The starting design is an antibody Fv that sits against a short helix and neighbouring loops of a PemK-like, MazF-like toxin from a Pseudonocardiales type II toxin-antitoxin system. All structures and binding effects here are computed, not measured.

Target: MRRGEVWHYEPVIARAGQSTTRLIVSADSINRNEALPVVYVMHVVDSDPASLLAVRIGEQGWALATEIDRPVRKRLTEKLGEATTAEMEQVDAALRAVFDV

Starting design: VH: DVQLQESGPSLVKPSQTLSLTCSVTGDSIRSGYWSWIRKFPGNRLEYMGFVNSDGDTTYNPSLKSRISITRDTSKNQYYLDLNSVTTEDTATYYCANGYGEYWGQGTLVTVSA VL: DIVLTQSPATLSVTPGNSVSLSCRASQSVEEELHWYQQKSHESPRLLIKYASQSLSGIPSRFSGSGSGTDFTLSINSVETEDFGMYFCQQDYGLISTFGGGTKLEIK

Computed backbone of the complex, before any changes:
């Protein structure tokens, strides 16, 4: 798993309308650490939230910088694709805005 | 209907490599996690490792220098190689999908001179 | 390693009575705990996933509870086909571990 990859998330309870798509945003030093059971993600939704804190990720949807989570790695079951360098630059800007850094 | 089936030798000599095949039907090994698990005499289960959808592997640290898990997606098969076996590697070997919903039947491998 | 301690090691029960099986983790595994049944000469059968999630085809008398470090498998009104071994598995780490098992036997 690497920063910028988009993965399917397997929820405990599947609910209609709940996104199961996640963009990995943790640093690759975290992602490569096999002793750490989680990674850090943004939720990706299929409807445009009309927000400056949402980033369009190709055909996957909109990654929400306001919806950050730390799923267990084994719940990320299938790689769906990768964000482009330009898309990740927008993700970085959105994350800096959320965390005021 | 997802089915997994182990195949390989039932008897291996010490210091040799134990090699097993898991044949999968009803689902593609290109998705999810695909695992090897063994059960020792006395009902102790040990998770050996997996191959994920990206083809990446993770191994139990206790086996790290001796274990290799590989796959052939065109045959929908994945494989276990365990090097330098001893009598302590005698166990029933299972292949299973990552959530443990589907297991193979298990194959007993005895390591004996 | 995340150690799972199952208790009791053996549980004797008269069919029709209810039982609870314990699994304790050496550190939090959140909800990433699964329960299996294994009868003689069979492969493990998944009963409960993610601590409490029921599965299609598993009798409703099986239920799971707990989170973090303390987990319970409950069997209401044990039937004769329920006798065998029960294992918990944590799937929180990339490398899973299993409990030592509980043998459920007829009293």
């Amino acid at each position: 798993m690497r920063r910028g990859e988009v993965w399917h998330y397997e929820p405990v309870i599947a609910r209609a309308g709940q996104s199961t798509t996640r963009l990995i945003v943790s640093a690759d030093s975290i992602n490569r650490n096999e002793a750490l059971p989680v990674v850090y993600v943004m939720h990706v939704v299929d409807s445009d939230p009309a927000s400056l804190l949402a980033v369009r990720i190709g055909e996957q949807g909109w990654a929400l910088a306001t919806e950050i989570d730390r799923p267990v790695r084994k719940r990320l079951t299938e790689k769906l694709g990768e964000a482009t360098t330009a898309e990740m630059e927008q993700v970085d800007a959105a994350l800096r805005a959320v965390f005021d850094v | 209907d997802v089915q997994l089936q182990e195949s390989g030798p039932s008897l291996v000599k010490p210091s040799q490599t134990l090699s097993l095949t898991c044949s999968v039907t009803g689902d593609s090994i290109r998705s999810g996690y695909w695992s090897w698990i063994r059960k020792f005499p006395g009902n102790r289960l040990e998770y050996m490792g997996f191959v994920n959808s990206d083809g990446d592997t993770t191994y139990n640290p206790s086996l790290k220098s001796r274990i290799s898990i590989t796959r052939d997606t065109s045959k929908n098969q994945y494989y276990l190689d365990l090097n330098s076996v001893t009598t302590e590697d005698t166990a029933t070997y299972y292949c299973a999908n990552g959530y443990g919903e589907y297991w193979g039947q298990g194959t007993l491998v005895t390591v004996s001179a | 390693d995340i150690v799972l301690t199952q208790s009791p090691a053996t549980l004797s029960v008269t069919p029709g009575n209810s039982v609870s099986l314990s699994c304790r983790a050496s550190q939090s595994v959140e909800e990433e705990l699964h329960w299996y049944q294994q009868k003689s000469h069979e492969s493990p059968r998944l009963l409960i996933k993610y601590a409490s999630q029921s599965l299609s085809g598993i009798p409703s008398r099986f239920s799971g509870s707990g989170s973090g470090t303390d987990f319970t498998l409950s069997i209401n009104s044990v039937e004769t086909e329920d006798f065998g071994m029960y294992f918990c598995q944590q799937d929180y780490g990339l490398i899973s571990t299993f409990g030592g098992g509980t043998k459920l036997e007829i009293k």

Numbering runs sequentially along each chain. Target K74 is surrounded by heavy-chain Y33 and F50 and light-chain D91, L94 and S96. Light-chain E30 and E32 form salt bridges with target R70 and R75, respectively, while heavy-chain G32 and S53 hydrogen-bond to the backbone of target T77.

The first mutant is heavy-chain S31K + D56E. The serine only grazes target E78, and the aspartate target M1. Built from the starting design, this mutant is the stronger predicted binder and becomes the baseline. The lysine rests against target E78, and the glutamate hydrogen-bonds to the target M1 backbone. Longer reach may help at either position.

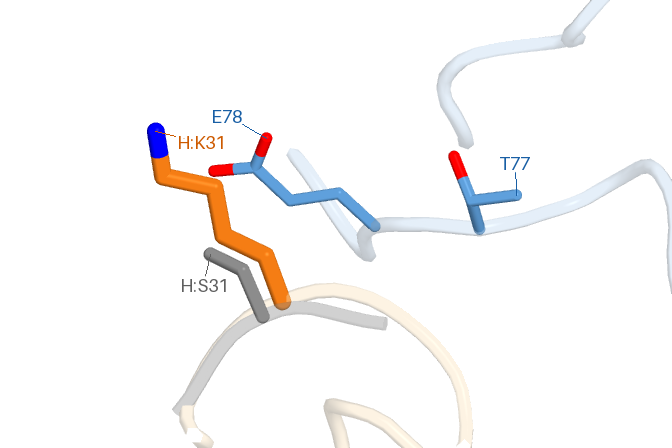
Heavy-chain S31K beside target T77 and E78, with the old side chain gray, the new one orange and target residues blue. Throughout, dashed lines are the polar contacts of just the one model drawn; only those that persist from model to model count as bonds in the text.

Light-chain G93M replaces a glycine that just brushes target P37 and K74. According to the structural model, it increases binding, and it is carried forward. The methionine lies against target A35 and P37, probably covering a small hydrophobic patch that glycine leaves open.

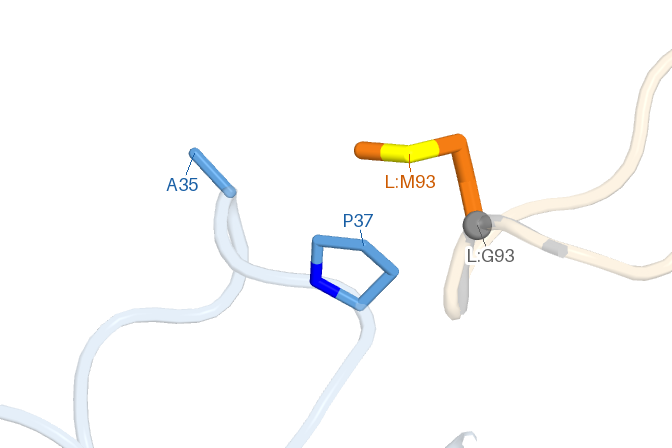
Light-chain G93M with target A35 and P37.

In heavy-chain R30K + light-chain L94D, the arginine has no lasting target contact, while the leucine leans on target E34 and R73. The pair pushes predicted binding essentially nowhere, so the baseline stays. The lysine also makes no lasting contact. The aspartate keeps a backbone hydrogen bond to target K74 and forms a salt bridge with target R73, which may offset the lost packing.

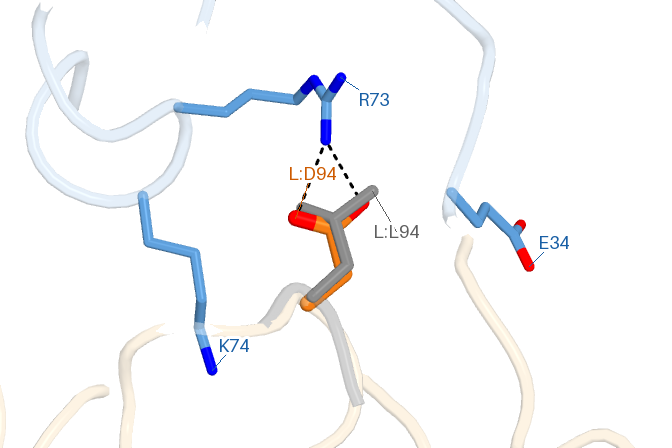
Light-chain L94D with target E34, R73 and K74.

Next is heavy-chain Y33E + Y99Q + light-chain D91Q. Heavy-chain Y33 lies against target K74 and hydrogen-bonds to the target R73 and L76 backbones, heavy-chain Y99 contacts target E10, and light-chain D91 pairs with the charge of target K74. The computed call is weakened binding, and the mutant is dropped. Heavy-chain E33 forms a salt bridge with target K74, and heavy-chain Q99 hydrogen-bonds to target E10, but light-chain Q91 hardly reaches the target. The new bridge apparently cannot replace the original enclosure of the lysine.

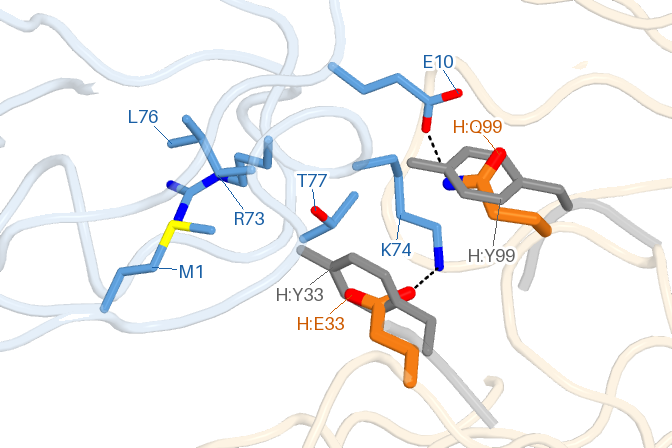
Heavy-chain Y33E + Y99Q with target residues including E10, R73, K74 and L76.

Heavy-chain Y33D + Y99V + light-chain I95P changes the same tyrosines and an isoleucine that skims target K74. This mutant is expected to fall far short of the baseline and is discarded. The aspartate pairs with target K74, but neither valine nor proline holds a contact, and heavy-chain G32 loses its hydrogen bond to target T77. Lost aromatic bulk and a proline-constrained loop could both contribute.

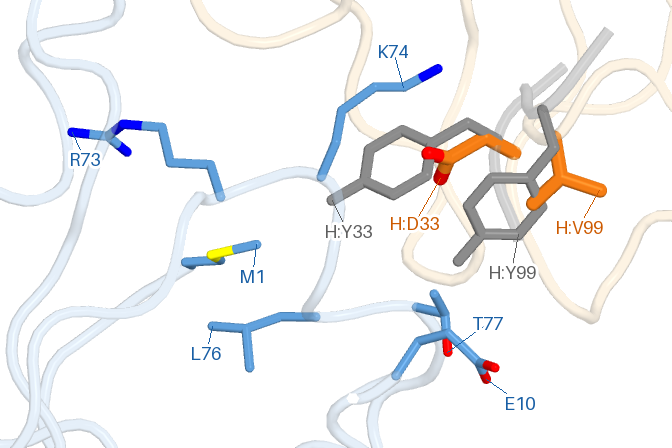
Heavy-chain Y33D + Y99V with target residues including E10, K74 and T77.

Heavy-chain S53Y + D54I + light-chain M93I follows. The serine hydrogen-bonds to the target T77 and K79 backbones, the aspartate contacts target W7 and pairs with target K79, and the methionine covers target A35 and P37. The upshot is far worse predicted binding, so the baseline stands. The tyrosine reaches target M1, W7 and K79, but both isoleucines make little or no contact. The added bulk probably cannot repay the lost polar bonds and methionine packing.

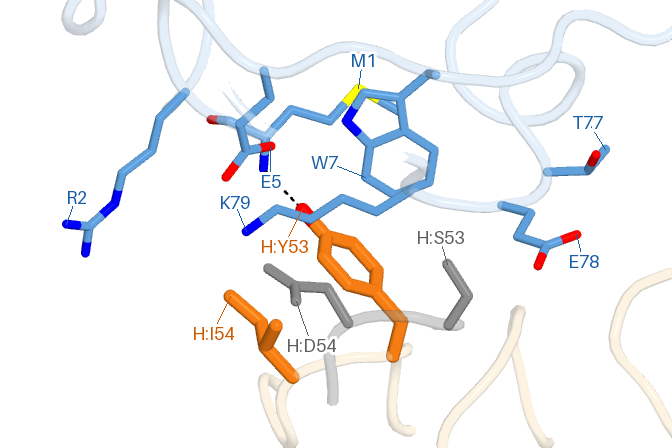
Heavy-chain S53Y + D54I with target residues including M1, W7, T77 and K79.

Light-chain L94V shortens the side chain lying against target E34 and R73. Built from the baseline, it is the weaker binder in the model and is not kept. The backbone hydrogen bond to target K74 survives, but the packing disappears. Valine seems too short and, unlike aspartate, offers no compensating charge.

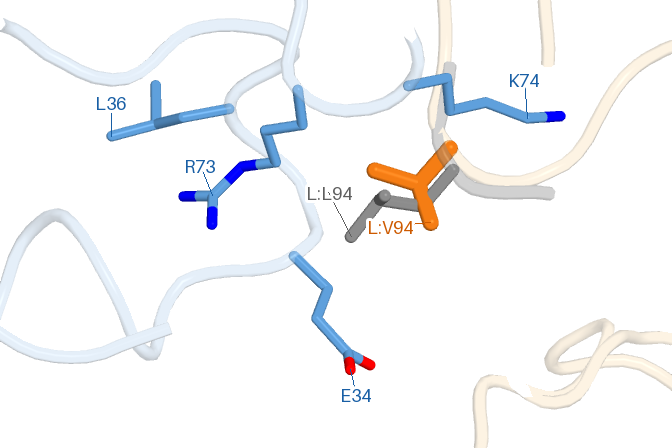
Light-chain L94V with target E34, L36, R73 and K74.

Heavy-chain E56V + light-chain E32D replaces two glutamates: the first bonds to the target M1 backbone, and the second contacts target V72 and pairs with target R75. In the structural model this decreases binding, and the baseline is retained. Valine loses the hydrogen bond, while aspartate keeps the salt bridge but leaves target V72. Either loss could explain the result.

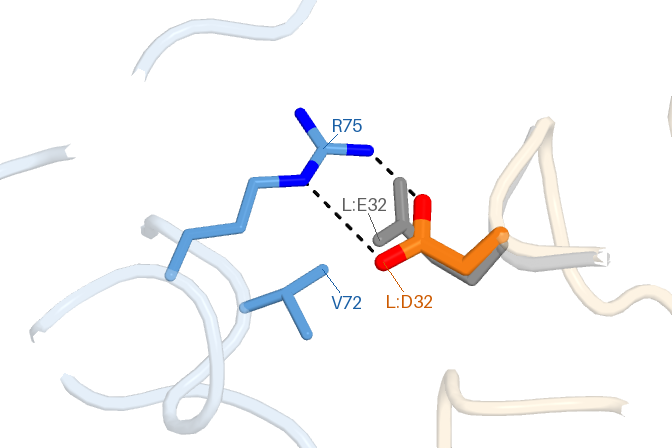
Light-chain E32D with target V72 and R75.

In heavy-chain G98N + Y99F + light-chain Y50S, the glycine has no persistent contact, the heavy-chain tyrosine meets target E10, and the light-chain tyrosine meets target R75. Together the replacements push predicted binding upward, and all enter the baseline. The phenylalanine contacts target E10, R75 and T77, the serine hydrogen-bonds to target R75, and the asparagine holds no contact. A better fit around that arginine is plausible, though no single replacement can be credited.

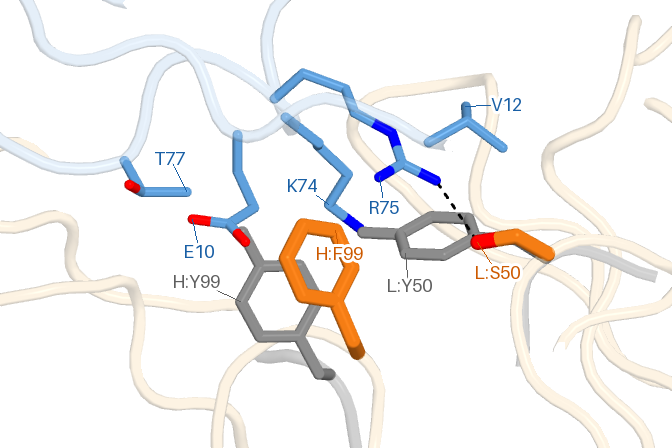
Heavy-chain Y99F + light-chain Y50S with target residues including E10, R75 and T77.

Heavy-chain K31N replaces the lysine resting on target E78. The computed call is roughly unchanged binding, and lysine stays. Asparagine only brushes that glutamate, suggesting that neither close packing nor positive charge is essential here.

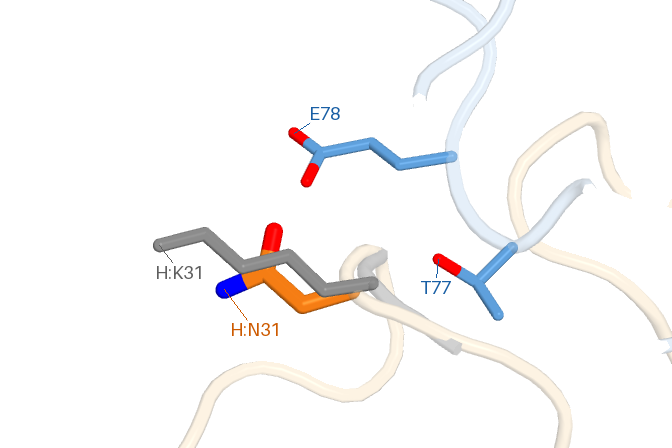
Heavy-chain K31N with target T77 and E78.

Heavy-chain F99R removes the ring that meets target E10, R75 and T77. The mutant is expected to about equal the baseline, which is kept. Arginine lies against target R75 and hydrogen-bonds to the target K74 backbone, while heavy-chain Y33 and light-chain Q53 regain bonds to the target backbone. These gains may balance the lost ring and the nearby like charge.

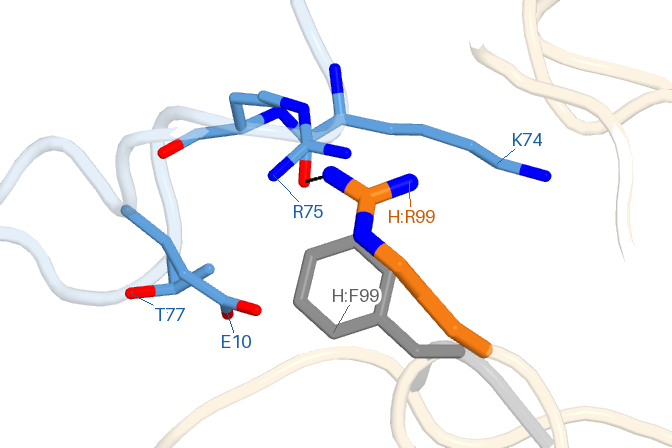
Heavy-chain F99R with target E10, K74, R75 and T77.

Heavy-chain Y33Q changes only the tyrosine lying against target K74. Put simply, it is predicted to bind far worse, and tyrosine stays. Glutamine makes only glancing contacts, heavy-chain F50 leaves target K74, and heavy-chain D54 loses its packing with target W7 and its salt bridge with target K79. The tyrosine likely helps seat the neighbouring loop as well as the lysine.

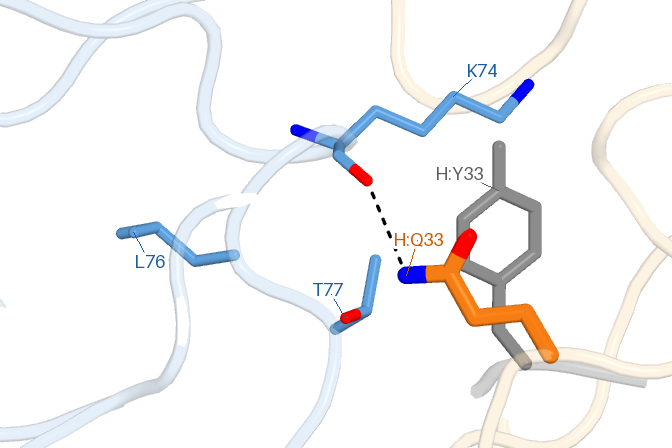
Heavy-chain Y33Q with target K74, L76 and T77.

Heavy-chain Y33F + light-chain E31D + S96A alters that same tyrosine, a glutamate grazing target V12, and a serine hydrogen-bonded to target K74. Against the baseline, this is by far the weaker predicted binder, and it is set aside. Phenylalanine still contacts target K74, but the aspartate and alanine hold no contacts, and heavy-chain bonds to target K79 and M1 disappear. Either missing hydroxyl may matter, although the effects are not separated.

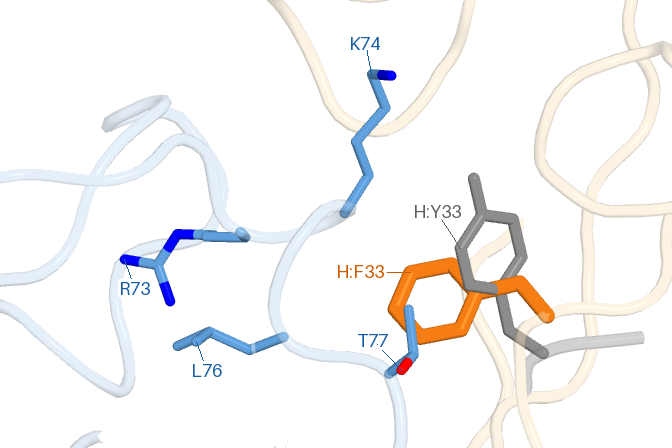
Heavy-chain Y33F with target R73, K74, L76 and T77.

Light-chain E31N + L55M + L94D replaces the glutamate near target V12, a leucine without lasting contact, and the leucine against target E34 and R73. The model leaves binding about where it was, so the baseline holds. Asparagine and methionine do not engage the target. Aspartate both lies against target R73 and pairs with its charge, again suggesting an even trade for leucine.

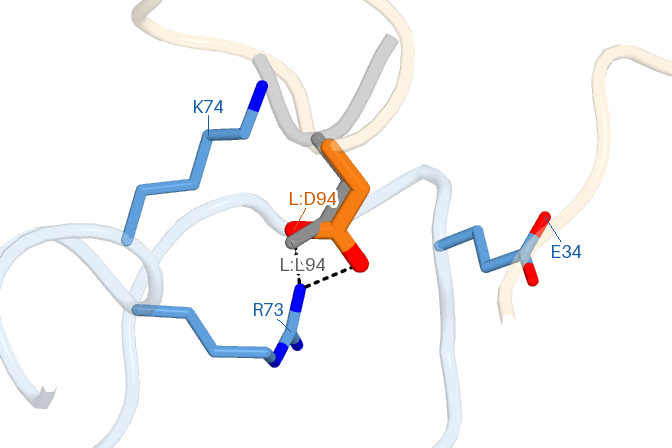
Light-chain L94D with target E34, R73 and K74.

Heavy-chain F99I puts a branched side chain in place of the ring contacting target E10, R75 and T77. Predicted binding basically does not move, and phenylalanine is retained. Isoleucine holds no contact, but heavy-chain Y33 and light-chain Q53 recover hydrogen bonds to the target backbone. Either these compensate or the ring contributes little.

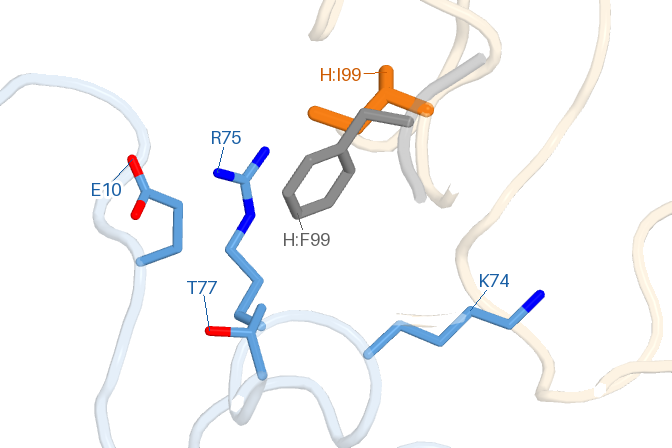
Heavy-chain F99I with target E10, K74, R75 and T77.

The best design overall carries heavy-chain S31K + D56E + G98N + Y99F and light-chain Y50S + G93M. It is predicted to bind far better than the start, with a confidently modelled interface.

Final design: VH: DVQLQESGPSLVKPSQTLSLTCSVTGDSIRKGYWSWIRKFPGNRLEYMGFVNSDGETTYNPSLKSRISITRDTSKNQYYLDLNSVTTEDTATYYCANNFGEYWGQGTLVTVSA VL: DIVLTQSPATLSVTPGNSVSLSCRASQSVEEELHWYQQKSHESPRLLIKSASQSLSGIPSRFSGSGSGTDFTLSINSVETEDFGMYFCQQDYMLISTFGGGTKLEIK

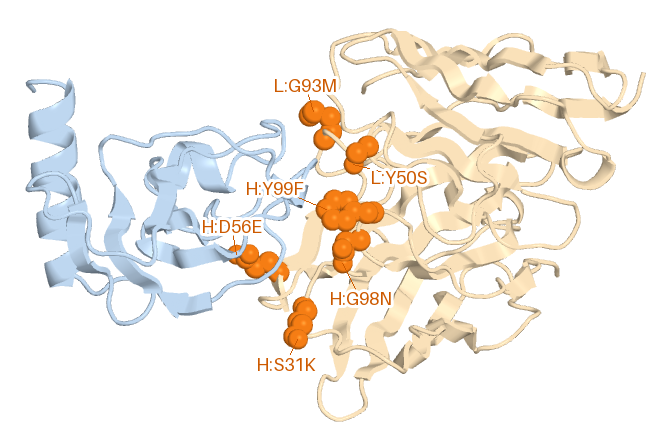
The final complex, with the target pale blue, the binder pale orange and side chains that differ from the start as orange spheres.

The predictions favor a binder that encloses target K74 with aromatic and polar groups: heavy-chain Y33 and F50, acidic light-chain D91 and the hydroxyl of light-chain S96. Of these, only the tyrosine is tested alone. They also favor light-chain M93 against target A35 and P37, and a light-chain residue 94 that engages target R73, whether leucine or aspartate.

Combined replacements give more tentative support to small, polar heavy-chain S53 and acidic D54 near target K79, long glutamates at heavy-chain 56 and light-chain 32, and light-chain S50 beside target R75. Heavy-chain 31 accepts lysine or asparagine, and heavy-chain 99 accepts phenylalanine, arginine or isoleucine. The predictions disfavor trading heavy-chain Y33 for an acid or amide, shortening light-chain L94 to valine, and combinations that strip hydroxyls from around target K74 or put bulky hydrophobic residues at heavy-chain 53 and 54.